# Nanobody design against a putative pterin-4-alpha-carbinolamine dehydratase

The surface covered by this nanobody was a mostly helical patch, bordered by loops, on a bacterial putative pterin-4-alpha-carbinolamine dehydratase. Small and aliphatic side chains lay there among charged and polar ones.

Target sequence: MTDLARQHCTSLPAGTPPLAIAQWQALQAQLDAAWQVVDGHHLRRAYRLPDFASGLALVNRIGALAEAEDHHPDLLLAWGRVEVTLWTHSVGGLSMNDFILAAHIDRLAP

Starting nanobody: QVQLVESGGGLVQTGDSLRLSCAASGRTDSIHFLGWFRQAPGKERELVAAILILADIAYYADFAKGRFTISRDNAKNMLYLRMSSLKPEDTAVYYCAAALRLGKYNTVELYDYWGQGTQVTVSS

Predicted structure:
Amino acid sequence: MTDLARQHCTSLPAGTPPLAIAQWQALQAQLDAAWQVVDGHHLRRAYRLPDFASGLALVNRIGALAEAEDHHPDLLLAWGRVEVTLWTHSVGGLSMNDFILAAHIDRLAP
Amino acid sequence: QVQLVESGGGLVQTGDSLRLSCAASGRTDSIHFLGWFRQAPGKERELVAAILILADIAYYADFAKGRFTISRDNAKNMLYLRMSSLKPEDTAVYYCAAALRLGKYNTVELYDYWGQGTQVTVSS
């Protein structure tokens, strides 16, 4: 279990700045290689799945995690594809919570 | 309706291990969280550990990390809490609890069903 997966999402103080490039690069290295940082602003991972039902099952599992951590991704569900996008609105970019939730998502069984 | 029945409590000494069991029955297919809470005299009920069923991920209170292990046997509808390195401050009534709603794992109000509790007493 990664160090990130041992942590839990927390409420962030008002005015918390986005993570700096060096910070999120180090955190990204702890995640599955399929995660990408886009424009220094959000994490994204895409899943290829055999049908719509398996994608829906994955979305429901991610949704349950998001509710448990009180931190929520954008989820796209299409036939054979799920995309997960993580960033923190109150920060205007990436926070520790985005990486923590991504690490929990990496623990979901296929 | 979900019914929860705990067992396995008792009097033990500091440093001992103990395993609590919880039998779940009824509409168990609707459960999102199964967990253990505890309440010491004069204190509020607090999370010990919980399993998020859909994700099969366990959550632990800080005091439980490294000492307690939550697990379940889905075929038997059993939830377990293995407690090791027990301390007098672990003395409490331990409750099995189930949540049928999604939400924050450690929010007591999320849990809709509770067992009657089992006493654990740890002597010095």
């Amino acid at each position: 279990m990664t160090d990130l997966a041992r942590q839990h999402c927390t409420s962030l103080p008002a005015g918390t700045p986005p993570l700096a490039i060096a910070q999120w690069q180090a955190l990204q290295a702890q995640l599955d290689a399929a995660w990408q940082v886009v424009d220094g602003h959000h994490l994204r991972r895409a899943y290829r799945l055999p049908d719509f039902a398996s994608g829906l099952a994955l979305v429901n599992r991610i949704g349950a995690l998001a509710e448990a951590e009180d931190h929520h991704p954008d989820l796209l569900l299409a036939w054979g594809r799920v995309e997960v996008t993580l960033w923190t609105h109150s920060v205007g970019g990436l926070s520790m919570n985005d990486f923590i939730l991504a690490a929990h998502i990496d623990r979901l069984a296929p | 309706q979900v019914q929860l029945v705990e067992s396995g409590g008792g009097l033990v000494q500091t440093g001992d291990s103990l395993r609590l069991s919880c039998a779940a029955s009824g509409r168990t297919d609707s459960i999102h969280f199964l967990g253990w809470f505890r309440q010491a005299p004069g204190k509020e009920r607090e999370l010990v550990a919980a399993i998020l069923i859909l994700a099969d991920i366990a959550y632990y209170a800080d005091f439980a990390k490294g000492r307690f292990t939550i697990s379940r046997d889905n075929a038997k509808n059993m939830l377990y809490l293995r407690m090791s390195s027990l301390k007098p401050e672990d003395t409490a009534v331990y409750y099995c609890a189930a949540a049928l709603r999604l939400g924050k794992y450690n929010t007591v109000e999320l849990y809709d069903y509770w067992g009657q509790g089992t006493q654990v007493t740890v002597s010095s």

All structures and binding outcomes here were predictions, with no affinity measurements behind them. Residues were numbered sequentially along each chain, without an antibody numbering scheme. A script chose the edits, and each variant was compared with its parent, the best design up to that point. Residues belong to the nanobody unless marked as the target's.

In the starting model, CDR2 placed L52 against target A64 and L65, and L54 against target A64. Its Y59 lay on target H8 and A68 and hydrogen-bonded to target E69. F33 of CDR1 also touched target A68. In CDR3, L102 rested on target A64 and E67, while G103 and K104 formed backbone-to-backbone hydrogen bonds with target A68 and E67, respectively.

## 1. A55V and Y59S

With A55V and Y59S, both in CDR2, predicted affinity rose. A55 had only grazed target L108, whereas the larger valine settled against target R61 and L108. Serine gave up the tyrosine's packing and hydrogen bond, leaving faint contact with target H8 and E69.

Elsewhere, L54 shifted from target A64 to R61, K65 hydrogen-bonded to the backbone of target R6, and Y105 gained a backbone bond with target A68. These gains plausibly outweighed the loss of the ring, though neither edit was tested alone. This variant became the parent.

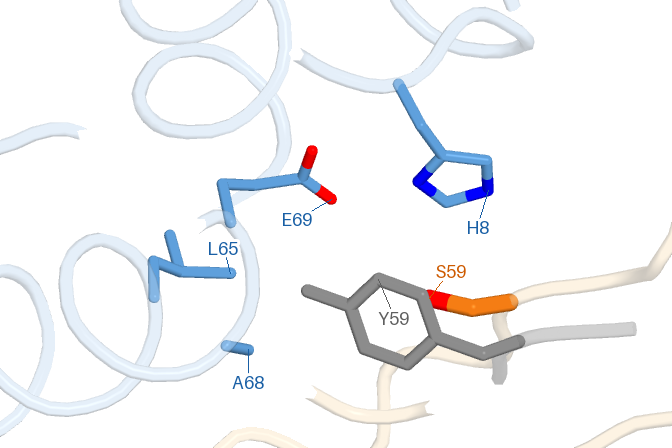
Y59S beside target H8, L65, A68 and E69, with the old side chain in gray, the new one in orange and target residues in blue. Dashes in these pictures mark polar contacts in a single prediction; the text follows the consensus of the predictions, so the two can differ.

## 2. L102G and K104V

The CDR3 edits L102G and K104V made binding far less likely, by the model. In the parent, L102 covered target A64 and E67, and K104 lay against target D70 while keeping its backbone bond. The variant could not be placed reliably. Losing the leucine side chain or shortening the lysine could each have contributed.

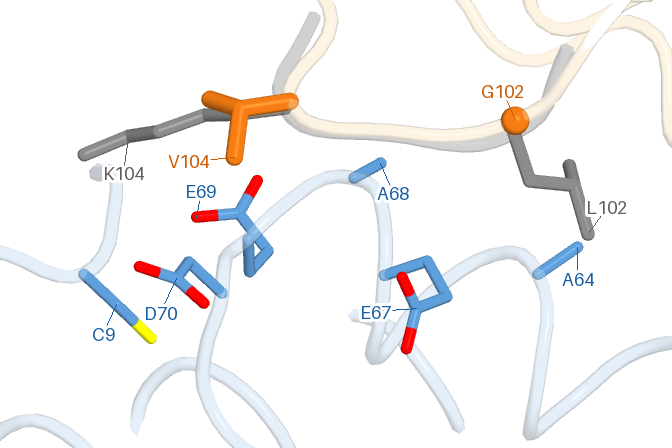
L102G and K104V, laid onto the parent's pose, near target A64, E67 and D70.

## 3. Y105D

Predicted affinity fell sharply with Y105D in CDR3. The tyrosine had leaned on target H8 and bonded through its backbone to target A68. No dependable pose emerged, but aspartate was probably too short to replace the ring, and its negative charge may have been unwelcome near target E69.

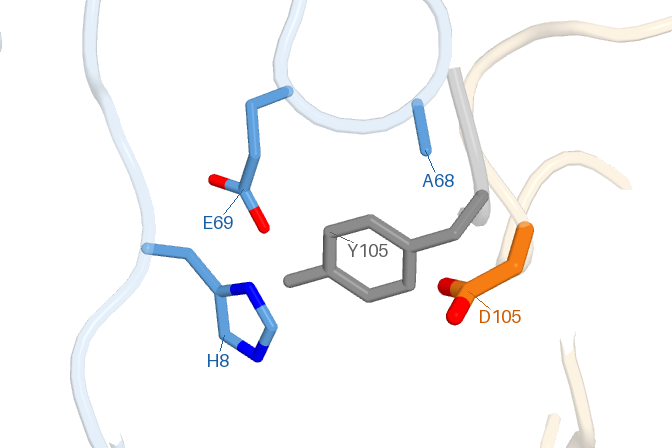
Y105D with target H8, A68 and E69.

## 4. L54I

L54I in CDR2 left predicted affinity about the same. Both side chains rested against target R61, which suggested that this contact tolerated different branching when size and hydrophobicity were preserved. The parent kept its leucine.

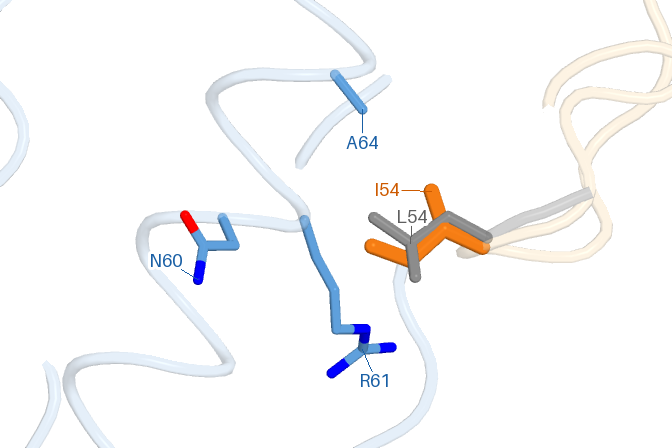
L54I beside target N60, R61 and A64.

## 5. K104N

With K104N in CDR3, the nanobody was less likely to bind, by the model. Asparagine retained the backbone bond to target E67 and added a hydrogen bond to the backbone of target A68, but the contact with target D70 disappeared. A long, positive side chain beside that acidic residue was apparently worth more than the extra bond, and lysine stayed.

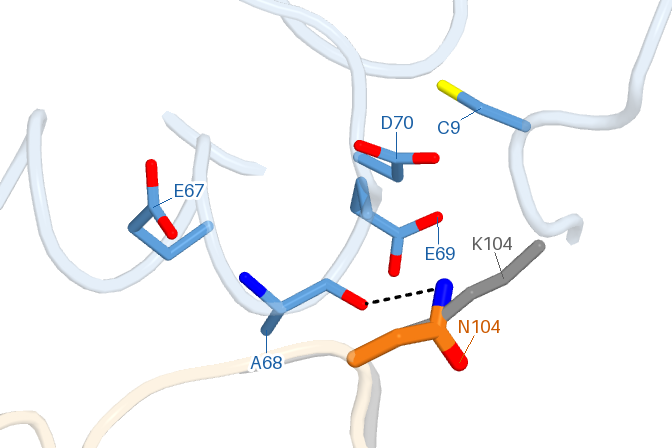
K104N near target E67, A68 and D70.

## 6. L52M

The CDR2 edit L52M brought a large fall in predicted affinity. Leucine had sat on the nonpolar pair of target A64 and L65, and the variant had no trustworthy binding geometry. Methionine is also hydrophobic, but longer and more flexible, so this spot may have depended on leucine's compact, branched shape.

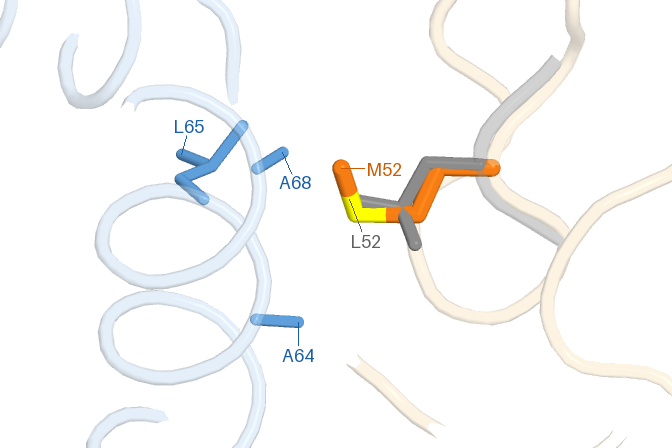
L52M with target A64, L65 and A68.

## 7. Y105M

Y105M left the nanobody far less likely to bind, by the model. The complex was too uncertain to show what became of the contacts with target H8 and A68. Because a neutral replacement also fared badly, charge alone seemed an incomplete explanation for Y105D. Both replacements lacked tyrosine's broad, flat face and its side-chain hydrogen-bond donor.

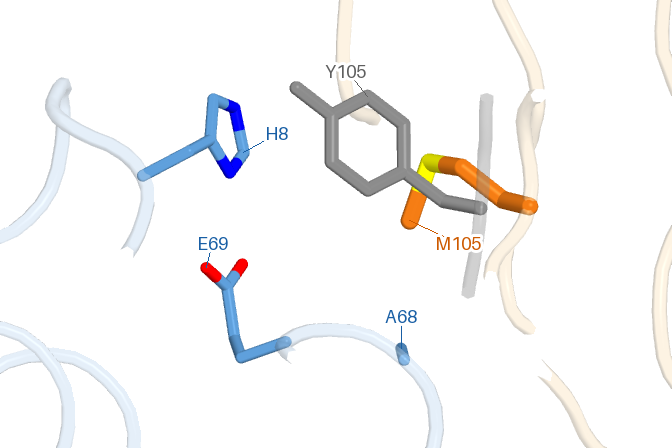
Y105M beside target H8, A68 and E69.

## 8. L102F and K104G

When L102F was paired with K104G, predicted affinity fell steeply, and no reliable pose was found. Phenylalanine may have been too bulky for the leucine's place on target A64 and E67. Glycine removed the side chain that had met target D70 and may have loosened the bonded CDR3 backbone. The two effects could not be separated.

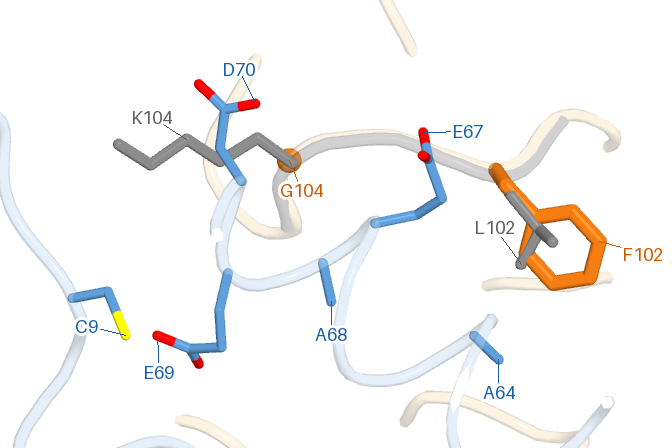
L102F and K104G near target A64, E67 and D70.

## 9. A58K and L102A

Combining A58K in CDR2 with L102A in CDR3 made binding much less likely, by the model. A58 had only brushed target R107, and the variant's own contacts were unresolved. Lysine could have been repelled by that arginine, while alanine at 102 offered little surface with which to cover target A64 and E67.

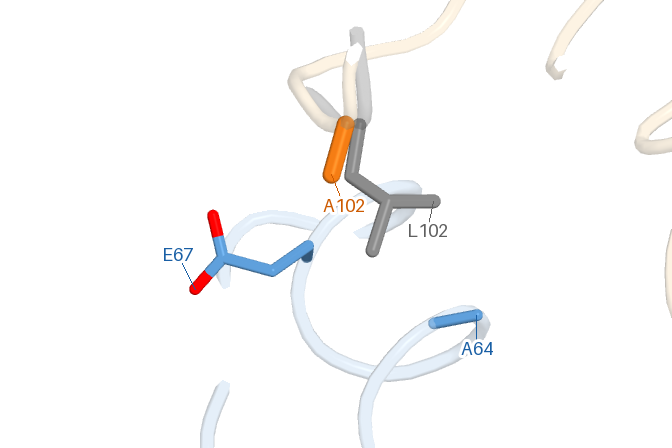
L102A with target A64 and E67.

## 10. I57F and Y105R

Predicted affinity rose with I57F in CDR2 and Y105R in CDR3. Isoleucine had met target R107 alone, while the larger ring spanned target L65, R107 and L108. Arginine preserved the tyrosine's contacts, added a hydrogen bond to target H8 and pressed against target A68. Its flat, hydrogen-donating tip may have supplied what aspartate and methionine lacked.

L54 also picked up target N60 and A64, whereas F33 left target A68 and K65 lost its bond to target R6. Both edits were carried forward, with their separate contributions unresolved by this variant.

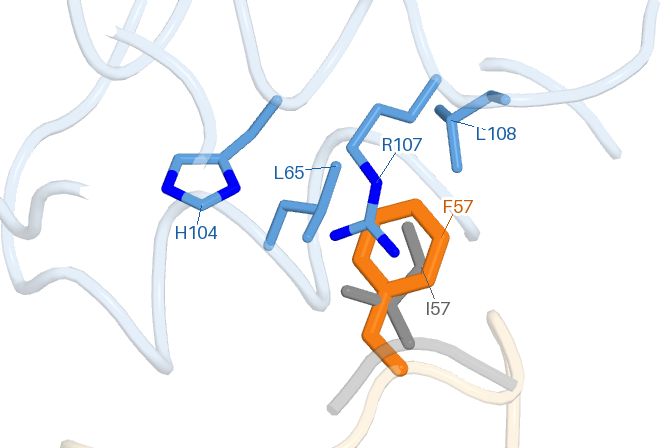
I57F among target L65, H104, R107 and L108.

## 11. G103T and R105P

G103T and R105P together caused predicted affinity to fall a long way. Both CDR3 positions had bonded to the backbone of target A68, and R105 had also held target H8. The model gave no credible pose. Threonine restricts conformations open to glycine, and proline lacks a backbone amide hydrogen, so either could have disrupted the loop's pairing with the target.

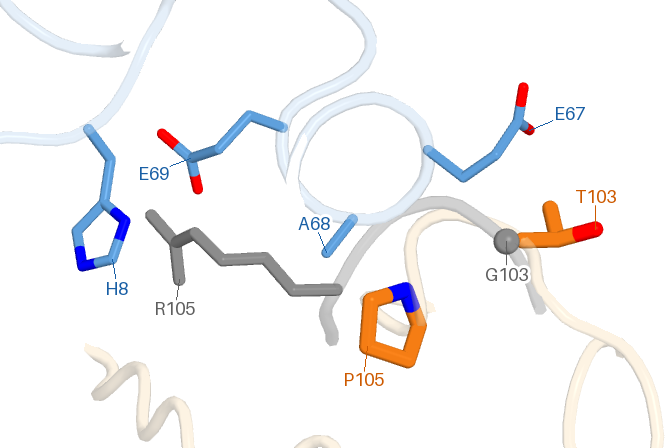
G103T and R105P near target H8, E67, A68 and E69.

## 12. L54E and K104V

The variant carrying L54E and K104V was far less likely to bind, by the model, and its placement was uncertain. L54 had touched target N60, R61 and A64. Glutamate might have paired with the arginine, but partly burying a charge is costly. Valine at 104 probably could not match lysine's reach toward target D70.

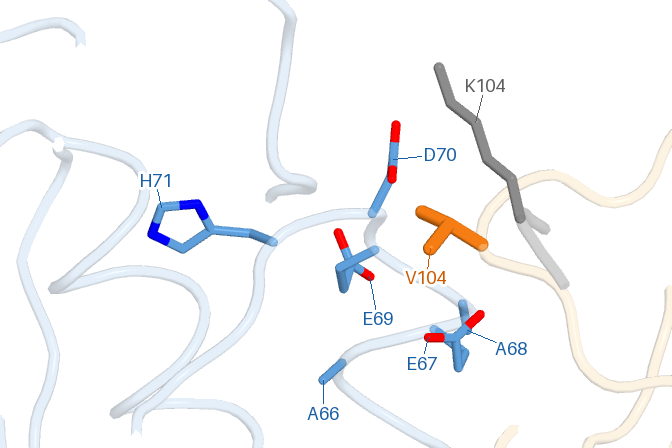
K104V, laid onto the parent's pose, near target E67, A68 and D70.

## 13. S59Y

S59Y restored the original CDR2 tyrosine, and predicted affinity rose. Serine had scarcely reached target H8, whereas the ring lay against it, and F57 gained contact with target H104. The starting design's hydrogen bond to target E69 did not reappear, so better packing was the likelier explanation. The result hinted that the first variant had improved despite Y59S, although the surrounding sequence had since changed. This variant became the parent.

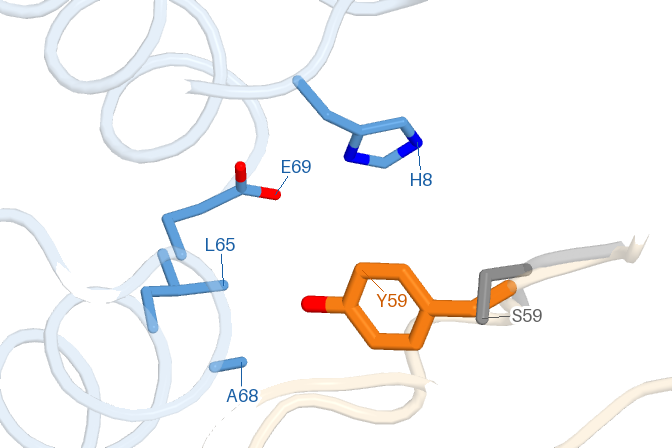
S59Y with target H8, L65, A68 and E69.

## 14. Y59I and L102P

With Y59I and L102P, predicted affinity fell heavily, and the model settled on no clear arrangement. Isoleucine removed the ring that had met target H8. Proline replaced the leucine on target A64 and E67 and may also have distorted the neighbouring backbone bonds. Either edit could have been responsible.

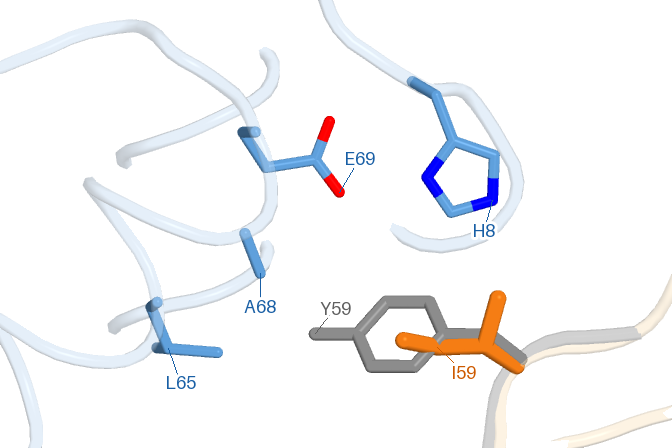
Y59I, laid onto the parent's pose, beside target H8, L65, A68 and E69.

## 15. V55P and K104V

By the model, V55P with K104V made the nanobody much less likely to bind. V55 had nestled among target R61, L65 and L108, and proline may have reshaped that part of CDR2, though no usable pose showed this. K104V again removed the lysine beside target D70, but it always came with another edit, so its own cost remained unknown.

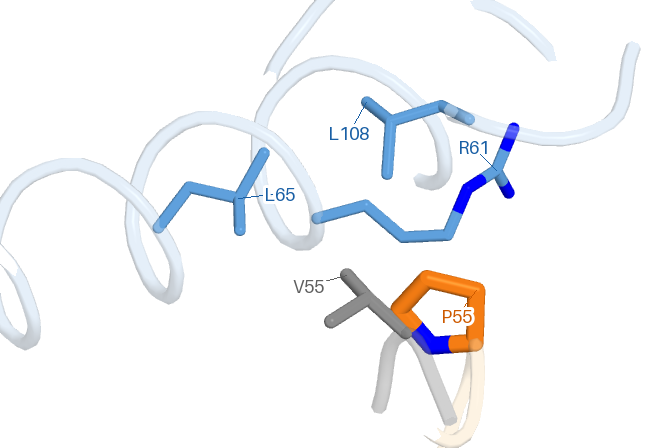
V55P, laid onto the parent's pose, with target R61, L65 and L108.

## 16. F57I

Predicted affinity fell when F57I restored the starting CDR2 residue. The ring had reached target L65, H104, R107 and L108, while isoleucine merely skimmed target L65. L52 also lost target L65, although Y59 gained target A68. This single edit showed that phenylalanine mattered in its own right, probably by bridging the two helical stretches, and it was retained.

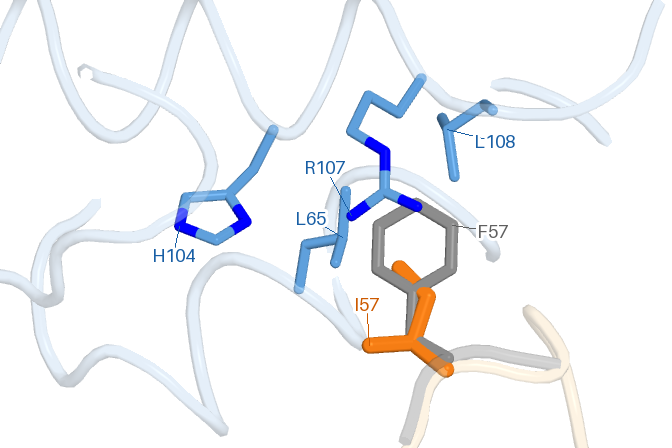
F57I among target L65, H104, R107 and L108.

## 17. L54F and L102I

L54F and L102I made binding far less likely, by the model. Both leucines had rested on target A64, with L102 also touching target E67, and the variant yielded no convincing complex. Since both replacements were hydrophobic, shape was the likely problem, through extra bulk at 54, branching closer to the backbone at 102, or both.

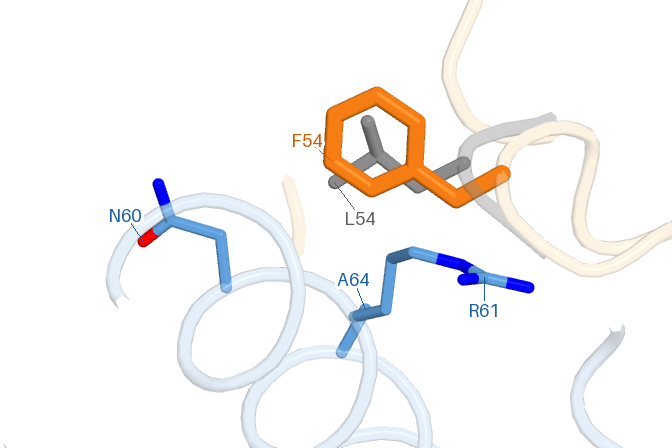
L54F beside target N60, R61 and A64.

## 18. L54S and Y59F

The CDR2 pair L54S and Y59F produced a large fall in predicted affinity. Serine made only glancing contact with target R61 and A64, where leucine had sat firmly on the alanine. Phenylalanine kept target H8 and added target A68. F33 regained target A68 and K65 its bond to target R6, but V55 lost target L65 and R105 stopped packing against target A68. Thinner nonpolar coverage around positions 54 and 55 was a plausible cause, although loss of the tyrosine hydroxyl could not be excluded.

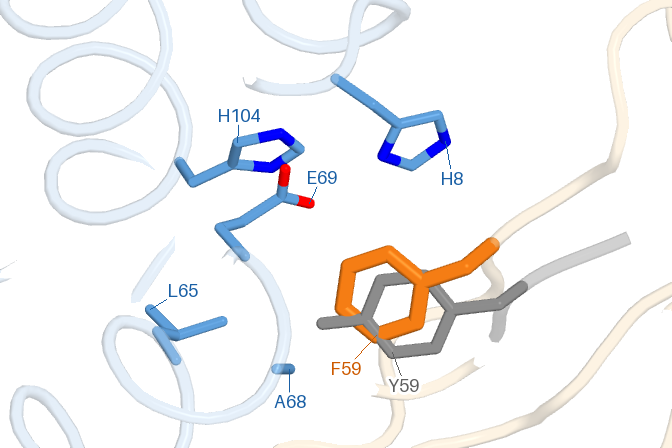
Y59F near target H8, L65, A68 and E69.

## What the target wanted from a binder

The best design was variant 13, which differed from the start by A55V, I57F and Y105R and was far more likely to bind, by the model.

Final nanobody: QVQLVESGGGLVQTGDSLRLSCAASGRTDSIHFLGWFRQAPGKERELVAAILILVDFAYYADFAKGRFTISRDNAKNMLYLRMSSLKPEDTAVYYCAAALRLGKRNTVELYDYWGQGTQVTVSS

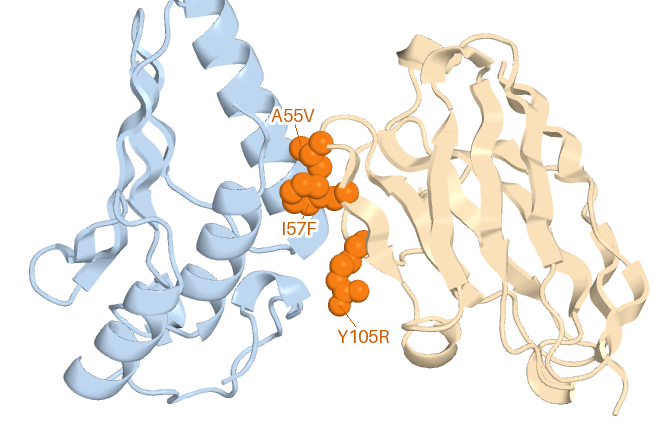
The whole final complex, with the target in pale blue, the nanobody in pale orange and side chains that differ from the start as orange spheres.

The predictions favored a closely fitted, hydrophobic CDR2. They preferred leucine at 52 over target A64 and L65, accepted leucine or isoleucine at 54, and placed valine at 55 among target R61, L65 and L108. Single edits supported two aromatic residues: phenylalanine at 57, reaching from target L65 to H104, R107 and L108, and tyrosine at 59 against target H8.

In CDR3, they favored a backbone paired with target E67 and A68, carrying leucine at 102, glycine at 103 and lysine at 104 beside target D70. Position 105 suited a large side chain with a flat, polar end against target H8. The best design had arginine there, though its advantage over tyrosine was never isolated.

The predictions argued against methionine at 52, asparagine at 104, aspartate or methionine at 105, and loss of either aromatic ring in CDR2. Every variant that replaced L102, introduced proline, or put a polar or aromatic residue at 54 also fared far worse, although that evidence came entirely from paired edits.